# Side-chain swaps in a nanobody against a Streptomyces recombinase

The target was a recombinase family protein from an unclassified Streptomyces, possibly just one domain of it. Its site was a mostly helical surface of hydrophobic and charged side chains.

Target sequence: MKPLIYGYMRLFSDVTDQQVYATEQEMRRFAQAAGFQLAAVFHDVESGSHEAFYELGVALRRADAHDVVLPSLPHLSTNDVLQDALLDCLEDRFQAQVHVLATPATQDNLSPADKR

Starting nanobody, 126 residues: QVQLQESGGGLVQAGGSLRLSCAASGGLSDAPFMAWFRQAPGKAREFAAGILNSSGRTDYEDSVKGRFTISRDNAKNTMYLQMNSLKPEDTAVYYCAALDFDDFDDDTDGDNFFYWGKGTQVTVSS

Predicted complex (target, then binder):
């Protein structure tokens, strides 16, 4: 069995179900190309909410998994300081490597500058 | 059990200053991130300022940059928001917020590691 990877994304305002599906498919393609099994994708549905991030942490612990994929860093938070705190949590508390999609499907006006 | 207590709100004239305090206790004593959010009448709660404990890095909403300064006294587990050059637009309830990453280890019904104070009113009159 391939190692597990979990997806995490935020549903920004006005995102459609079709756009969510397309992003999940990009995560699936990334996982497949990188040798992972995409186990689940967690979604936070409001700009300030982190309930699904909590569920991601529980899933990583329960599965003894160490890989997370995001469309871009703003999906954790658009606040740079909170974003860093959440990255530190994934890396230090959960020993997880954070992967960021760099494909055109994830390149909206919210993410390209943060990806470099 | 875990608690955030804000203080320092009040009524002030435009151009004046206030300092808000937020004391953290319980599981929030070592919070890796603390922030101030504010909610103006009829508006959603919005980020105002945040501080990362590990590096001391701060970030601010554009409308308060240069006027507000967030700081943290780790010995007292207290976060401060120094608000200078206050404007009527700064009128809001100000909420302290903190993360508790130890919540991932808890067996409680908490599927939320982001904690909020009850808020303190700031009113800026012209």
């Amino acid at each position: 069995m391939k190692p597990l990877i979990y997806g995490y994304m935020r549903l920004f305002s006005d995102v459609t179900d079709q756009q969510v599906y397309a992003t999940e498919q990009e995560m699936r393609r990334f996982a497949q190309a990188a040798g992972f099994q995409l186990a689940a994708v967690f979604h936070d549905v409001e700009s300030g909410s982190h309930e699904a991030f909590y569920e991601l942490g529980v899933a990583l612990r329960r599965a003894d998994a160490h890989d997370v994929v995001l469309p871009s860093l703003p999906h954790l938070s658009t606040n740079d300081v909170l974003q860093d705190a959440l990255l530190d949590c994934l890396e230090d508390r959960f020993q997880a490597q954070v992967h960021v999609l760099a494909t055109p499907a994830t390149q909206d006006n919210l993410s390209p500058a943060d990806k470099r | 059990q875990v608690q955030l207590q804000e203080s320092g709100g009040g009524l002030v004239q435009a151009g004046g200053s206030l300092r808000l305090s937020c004391a953290a206790s319980g599981g929030l004593s070592d919070a890796p991130f603390m922030a101030w959010f504010r909610q103006a009448p009829g508006k959603a709660r919005e980020f105002a300022a945040g501080i990362l404990n590990s590096s001391g890095r701060t970030d601010y909403e554009d409308s308060v940059k240069g006027r507000f300064t967030i700081s943290r006294d780790n010995a007292k587990n207290t976060m401060y928001l120094q608000m200078n050059s206050l404007k009527p637009e700064d009128t809001a309830v100000y909420y302290c917020a903190a993360l508790d990453f130890d919540d991932f280890d808890d067996d409680t019904d908490g599927d939320n590691f982001f904690y909020w104070g009850k808020g303190t009113q700031v009113t800026v009159s012209s």

All structures and binding outcomes here were computed, not measured in an experiment. Numbering runs sequentially along each chain rather than by an antibody scheme. Each step was built on, and compared with, the best design so far, called the reference.

## CDR3 and its neighboring loops

Step 1, G110L with N112L and F113Y, was predicted to hurt binding. In the starting binder, G110 had a backbone hydrogen bond to target Y54, and F113 lay against target H50, F53, Y54 and L86. Extra bulk may have crowded this patch, but the variant had no reliable placement to inspect.

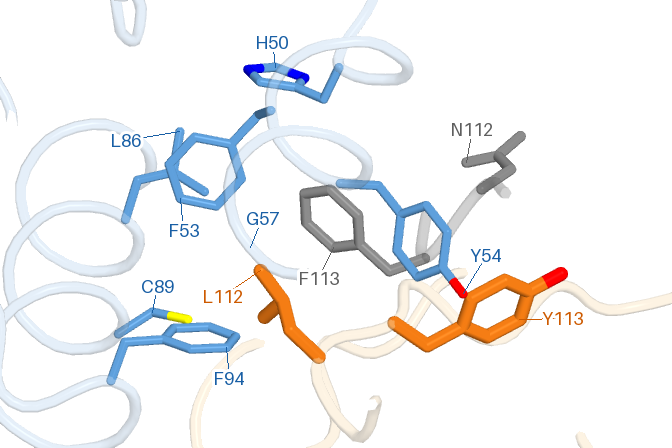
F113Y and N112L near target H50, F53 and Y54, with old side chains gray, new ones orange and target residues blue. These views use one predicted model apiece and draw its polar contacts as dashes; a bond that most other predictions lack is treated as absent in the text.

Step 2, P32R, increased predicted binding and became the reference. The CDR1 proline had no steady contact, whereas arginine lay along target A85 and D88 and formed a salt bridge with D92. A long, positive side chain probably suited this acidic stretch. The pose also shifted, taking binder F104 off target F53 and Y54.

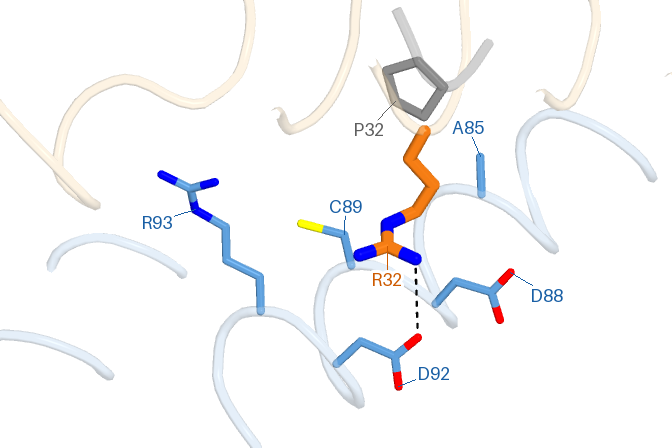
P32R near target A85, D88 and D92.

With G50L, D59N and D103F in step 3, the binder was expected to bind far worse. Binder D59 had hydrogen-bonded to target N79 and touched V81, while the other two positions contributed little contact. The model could not place the variant with confidence, so the cause stayed open.

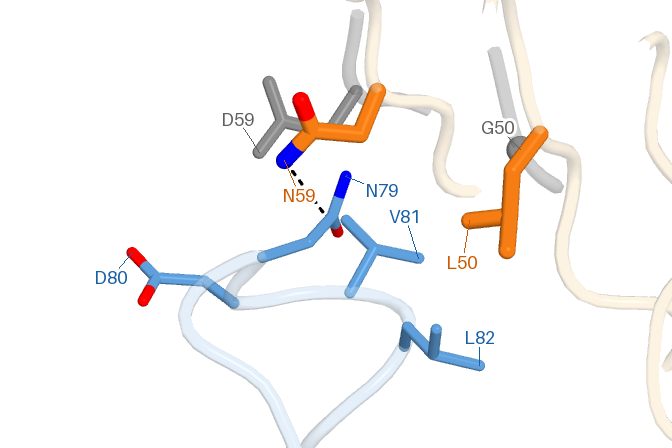
D59N and G50L near target N79, D80, V81 and L82.

Step 4 combined L52M, D100Y, G110I and F113D, and predicted binding suffered badly. No dependable pose emerged. Binder F113 had nestled among target F53, Y54, C89, R93 and F94, a largely hydrophobic spot where a carboxylate would be costly to bury. That made it a suspect, though only one of four.

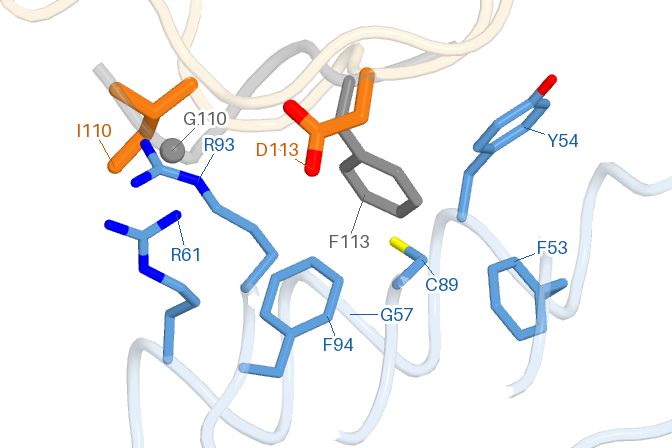
F113D and G110I near target F53, Y54, R93 and F94.

For R32G, D109I and F114K in step 5, the computed change was a large decrease, again without a trustworthy pose. Glycine could not keep the salt bridge to target D92, and lysine replaced a ring that had rested on target H50. Either loss could have mattered.

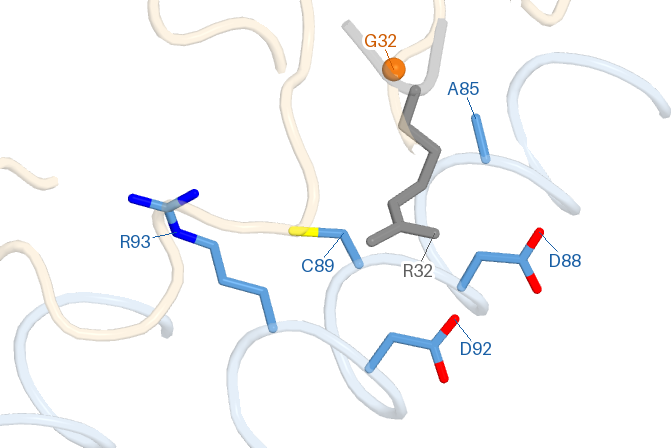
R32G laid onto the earlier design's pose, near target A85, D88 and D92.

## CDR2 and the acidic helix face

With L52R alone in step 6, the binder was predicted to bind worse. Like leucine, the arginine touched target A85, and it added a salt bridge to D88. However, binder R32 lost its packing on D88 and binder F113 left target F94. Those losses may have outweighed the new charge pair.

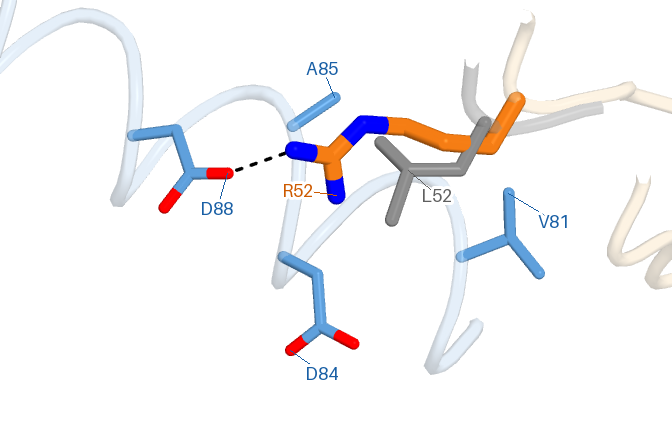
L52R near target D84, A85 and D88.

Step 7 combined F33L, L52R and D109P, which helped predicted binding and made a new reference. Binder L33 kept the phenylalanine's contacts with target V81, L82 and A85, while P109 gave up a glancing contact with target R61. Binder R52 now paired with both target D84 and D88. Since L52R alone had lost ground, the gain apparently needed one or both companion swaps.

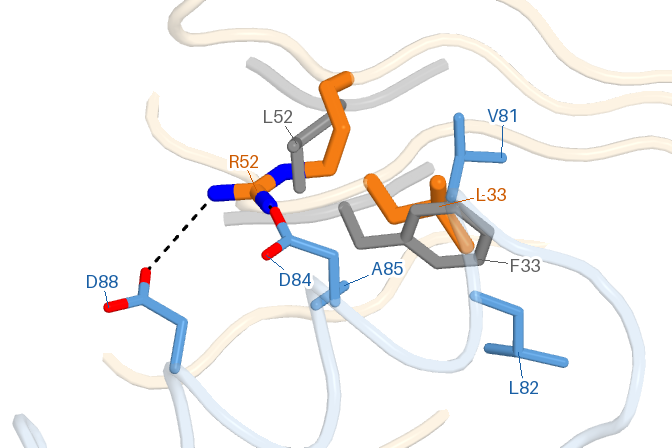
F33L and L52R near target V81, L82, D84, A85 and D88.

## CDR3 around target Y54 and R93

For D102Y, D103S and P109V in step 8, predicted binding rose, and all three were kept. Both aspartates had only grazed target R93. Now binder Y102 hydrogen-bonded to target D88, S103 had no steady partner, and V109 leaned on R93. Binder D100 also gained a salt bridge to R93. Shedding negative charge near an acidic helix may have helped, but no swap was isolated.

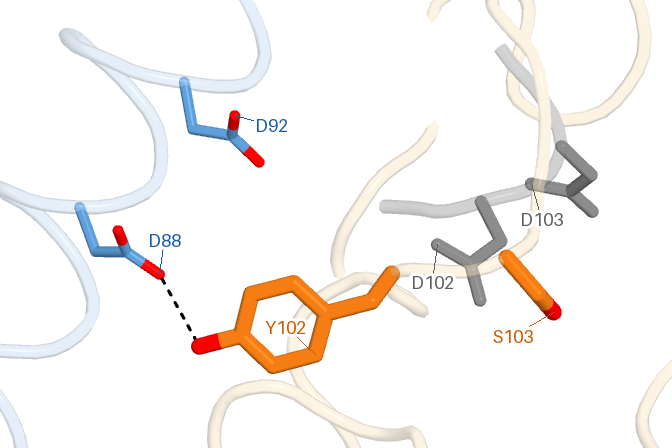
D102Y and D103S near target D88 and D92, with the old binder laid onto the new pose.

With D111N, N112P and F113L in step 9, the binder was expected to bind about the same, so the reference stood. Binder positions 111 and 112 traded contact with target Y54 for backbone hydrogen bonds to R93. Position 113 moved from target Y54 and F94 to F53, and binder F101 lost its backbone bond to R93. Gains and losses seemed to cancel.

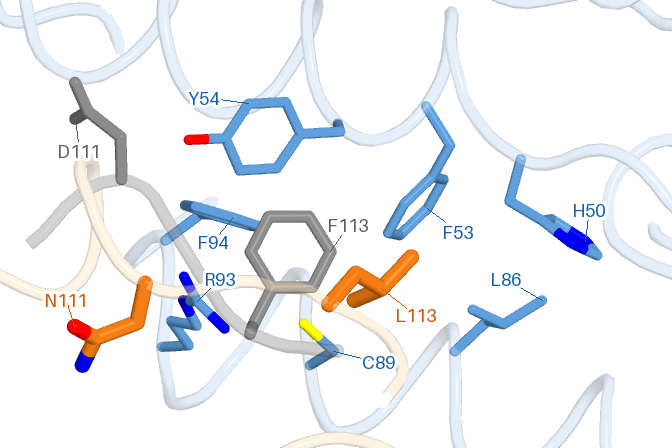
F113L and D111N near target F53, Y54, R93 and F94.

Step 10 tried F101N alongside D111N, N112P and F113L, improving predicted binding and becoming the reference. Binder N111 made backbone hydrogen bonds to both target Y54 and R93, P112 made one to R93, and L113 covered F53 and Y54. Binder Y102 switched from target D88 to R93, and F104 gained a backbone bond to target R61.

Only F101N separated this from step 9, so it made the difference in this background. Yet N101 had no steady target contact, suggesting that removing the ring let the loop settle differently.

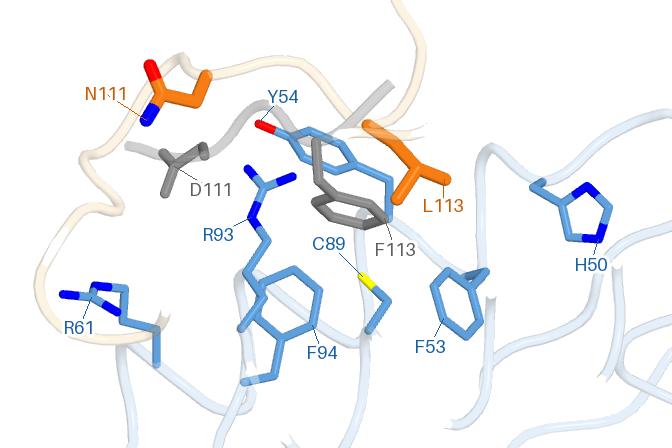
F113L and D111N near target F53, Y54, R61 and R93.

For L99K, Y102F and N111I in step 11, predicted binding dropped sharply, and the placement became uncertain. Lysine put a charge where binder L99 had met hydrophobic target A85 and L86. Binder Y102, which had rested on target R93, lost its hydroxyl, and branched isoleucine may have disturbed the backbone bonds at 111. These effects could not be separated.

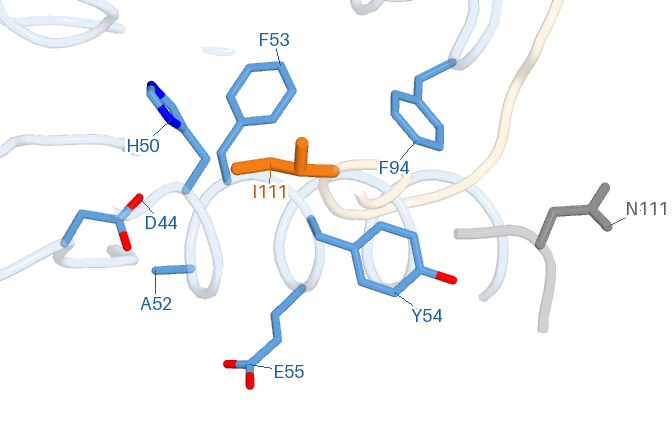
N111I laid onto the earlier design's pose, near target H50, F53 and Y54.

With D100E, Y102W and L113D in step 12, the binder was expected to bind far worse. Binder W102 still touched target R93, but E100 lost the salt bridge to it despite keeping its charge, hinting that length mattered. Binder D113 kept target Y54 but lost F53, consistent with an acid suiting that aromatic patch poorly.

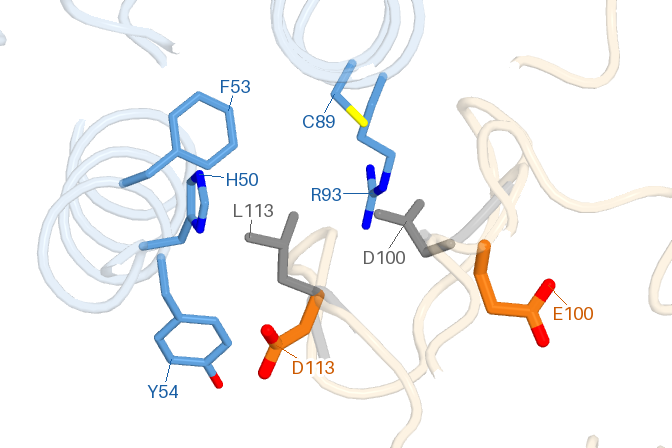
L113D and D100E near target F53, Y54 and R93.

Step 13, F104I with D107R and P112R, weakened predicted binding. Binder R112 kept the backbone bond to target R93. Binder I104 still touched target R61 and Q95, but lost the backbone bond to R61 and moved another from D92 to R93. Binder D107 had held target R61 and R93, whereas R107 held neither, plausibly because like charges repelled.

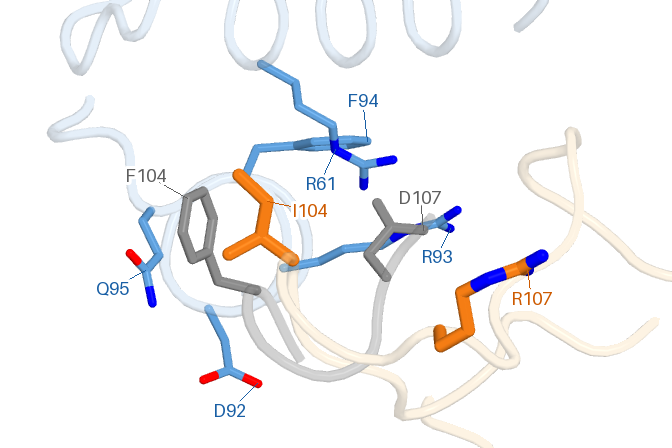
F104I and D107R near target R61, D92, R93 and Q95.

## The loops facing target D84, D88 and D92

For R32L alone in step 14, the computed change in binding was a large decrease. Leucine kept the contact with target C89 but lost the salt bridges to D88 and D92. Binder D100 also let go of target R93. Together with step 2, this suggested that the arginine anchored the interface in a way hydrophobic contact could not.

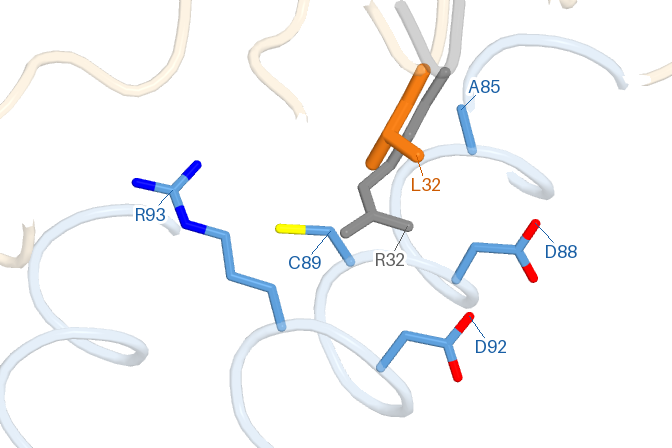
R32L near target D88, C89 and D92.

With R52L in step 15, the binder was expected to bind about the same, and R52 stayed. Leucine gave up the salt bridges to target D84 and D88 and rested on V81 and A85. Binder R57 took over D84, which may have compensated.

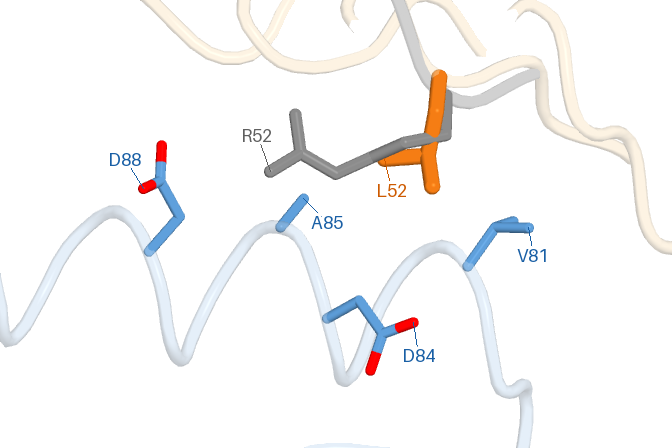
R52L near target V81, D84, A85 and D88.

Step 16 combined R52S, R57L, Y102N and D107R, and hurt predicted binding. Binder S52 and L57 only brushed target V81, leaving neither position able to pair with D84. Binder N102 hardly reached target R93, R107 again found no steady partner, and D100 lost its salt bridge to R93. Any of these losses could have contributed.

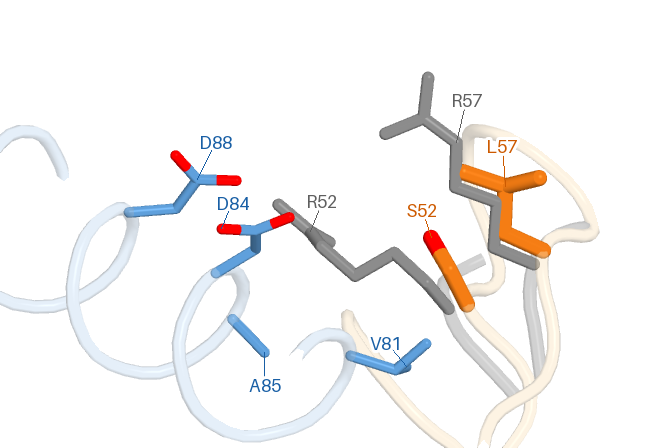
R52S and R57L near target V81, D84, A85 and D88.

## What this target wanted

The best design came from step 10. It had a confidently modelled interface and was predicted to bind far better than the start.

Final sequence: QVQLQESGGGLVQAGGSLRLSCAASGGLSDARLMAWFRQAPGKAREFAAGIRNSSGRTDYEDSVKGRFTISRDNAKNTMYLQMNSLKPEDTAVYYCAALDNYSFDDDTVGNPLFYWGKGTQVTVSS

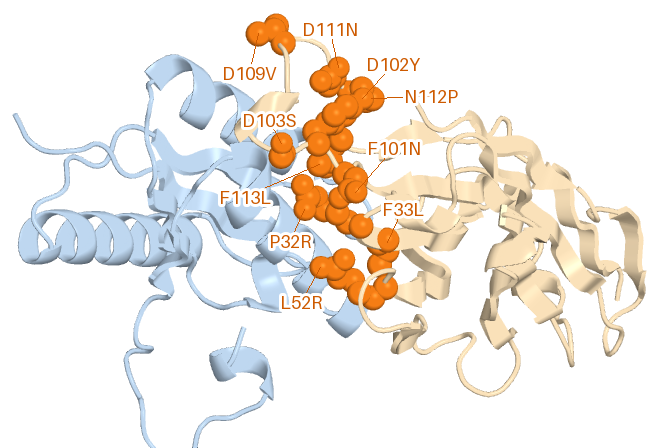
The final complex, with the target pale blue, the binder pale orange and side chains that differ from the start as orange spheres.

The predictions most clearly favored arginine at binder position 32, facing target D88 and D92. Position 52 accepted arginine or leucine in the final background, where binder R57 could cover target D84. Asparagine beat phenylalanine at 101, apparently indirectly.

The remaining preferences rested on contacts and combined swaps. The models favored hydrophobic side chains at binder 33 and 99 against target V81, L82, A85 and L86, and at 113 against F53 and Y54. Around target R93 and R61, they favored aspartates at binder 100 and 107, aromatics at 102 and 104, and backbone hydrogen bonds from 111 and 112.

The predictions argued against losing binder R32 and, less directly, against charges at 99 or 113 and arginine at 107. A new salt bridge alone did not guarantee better predicted binding.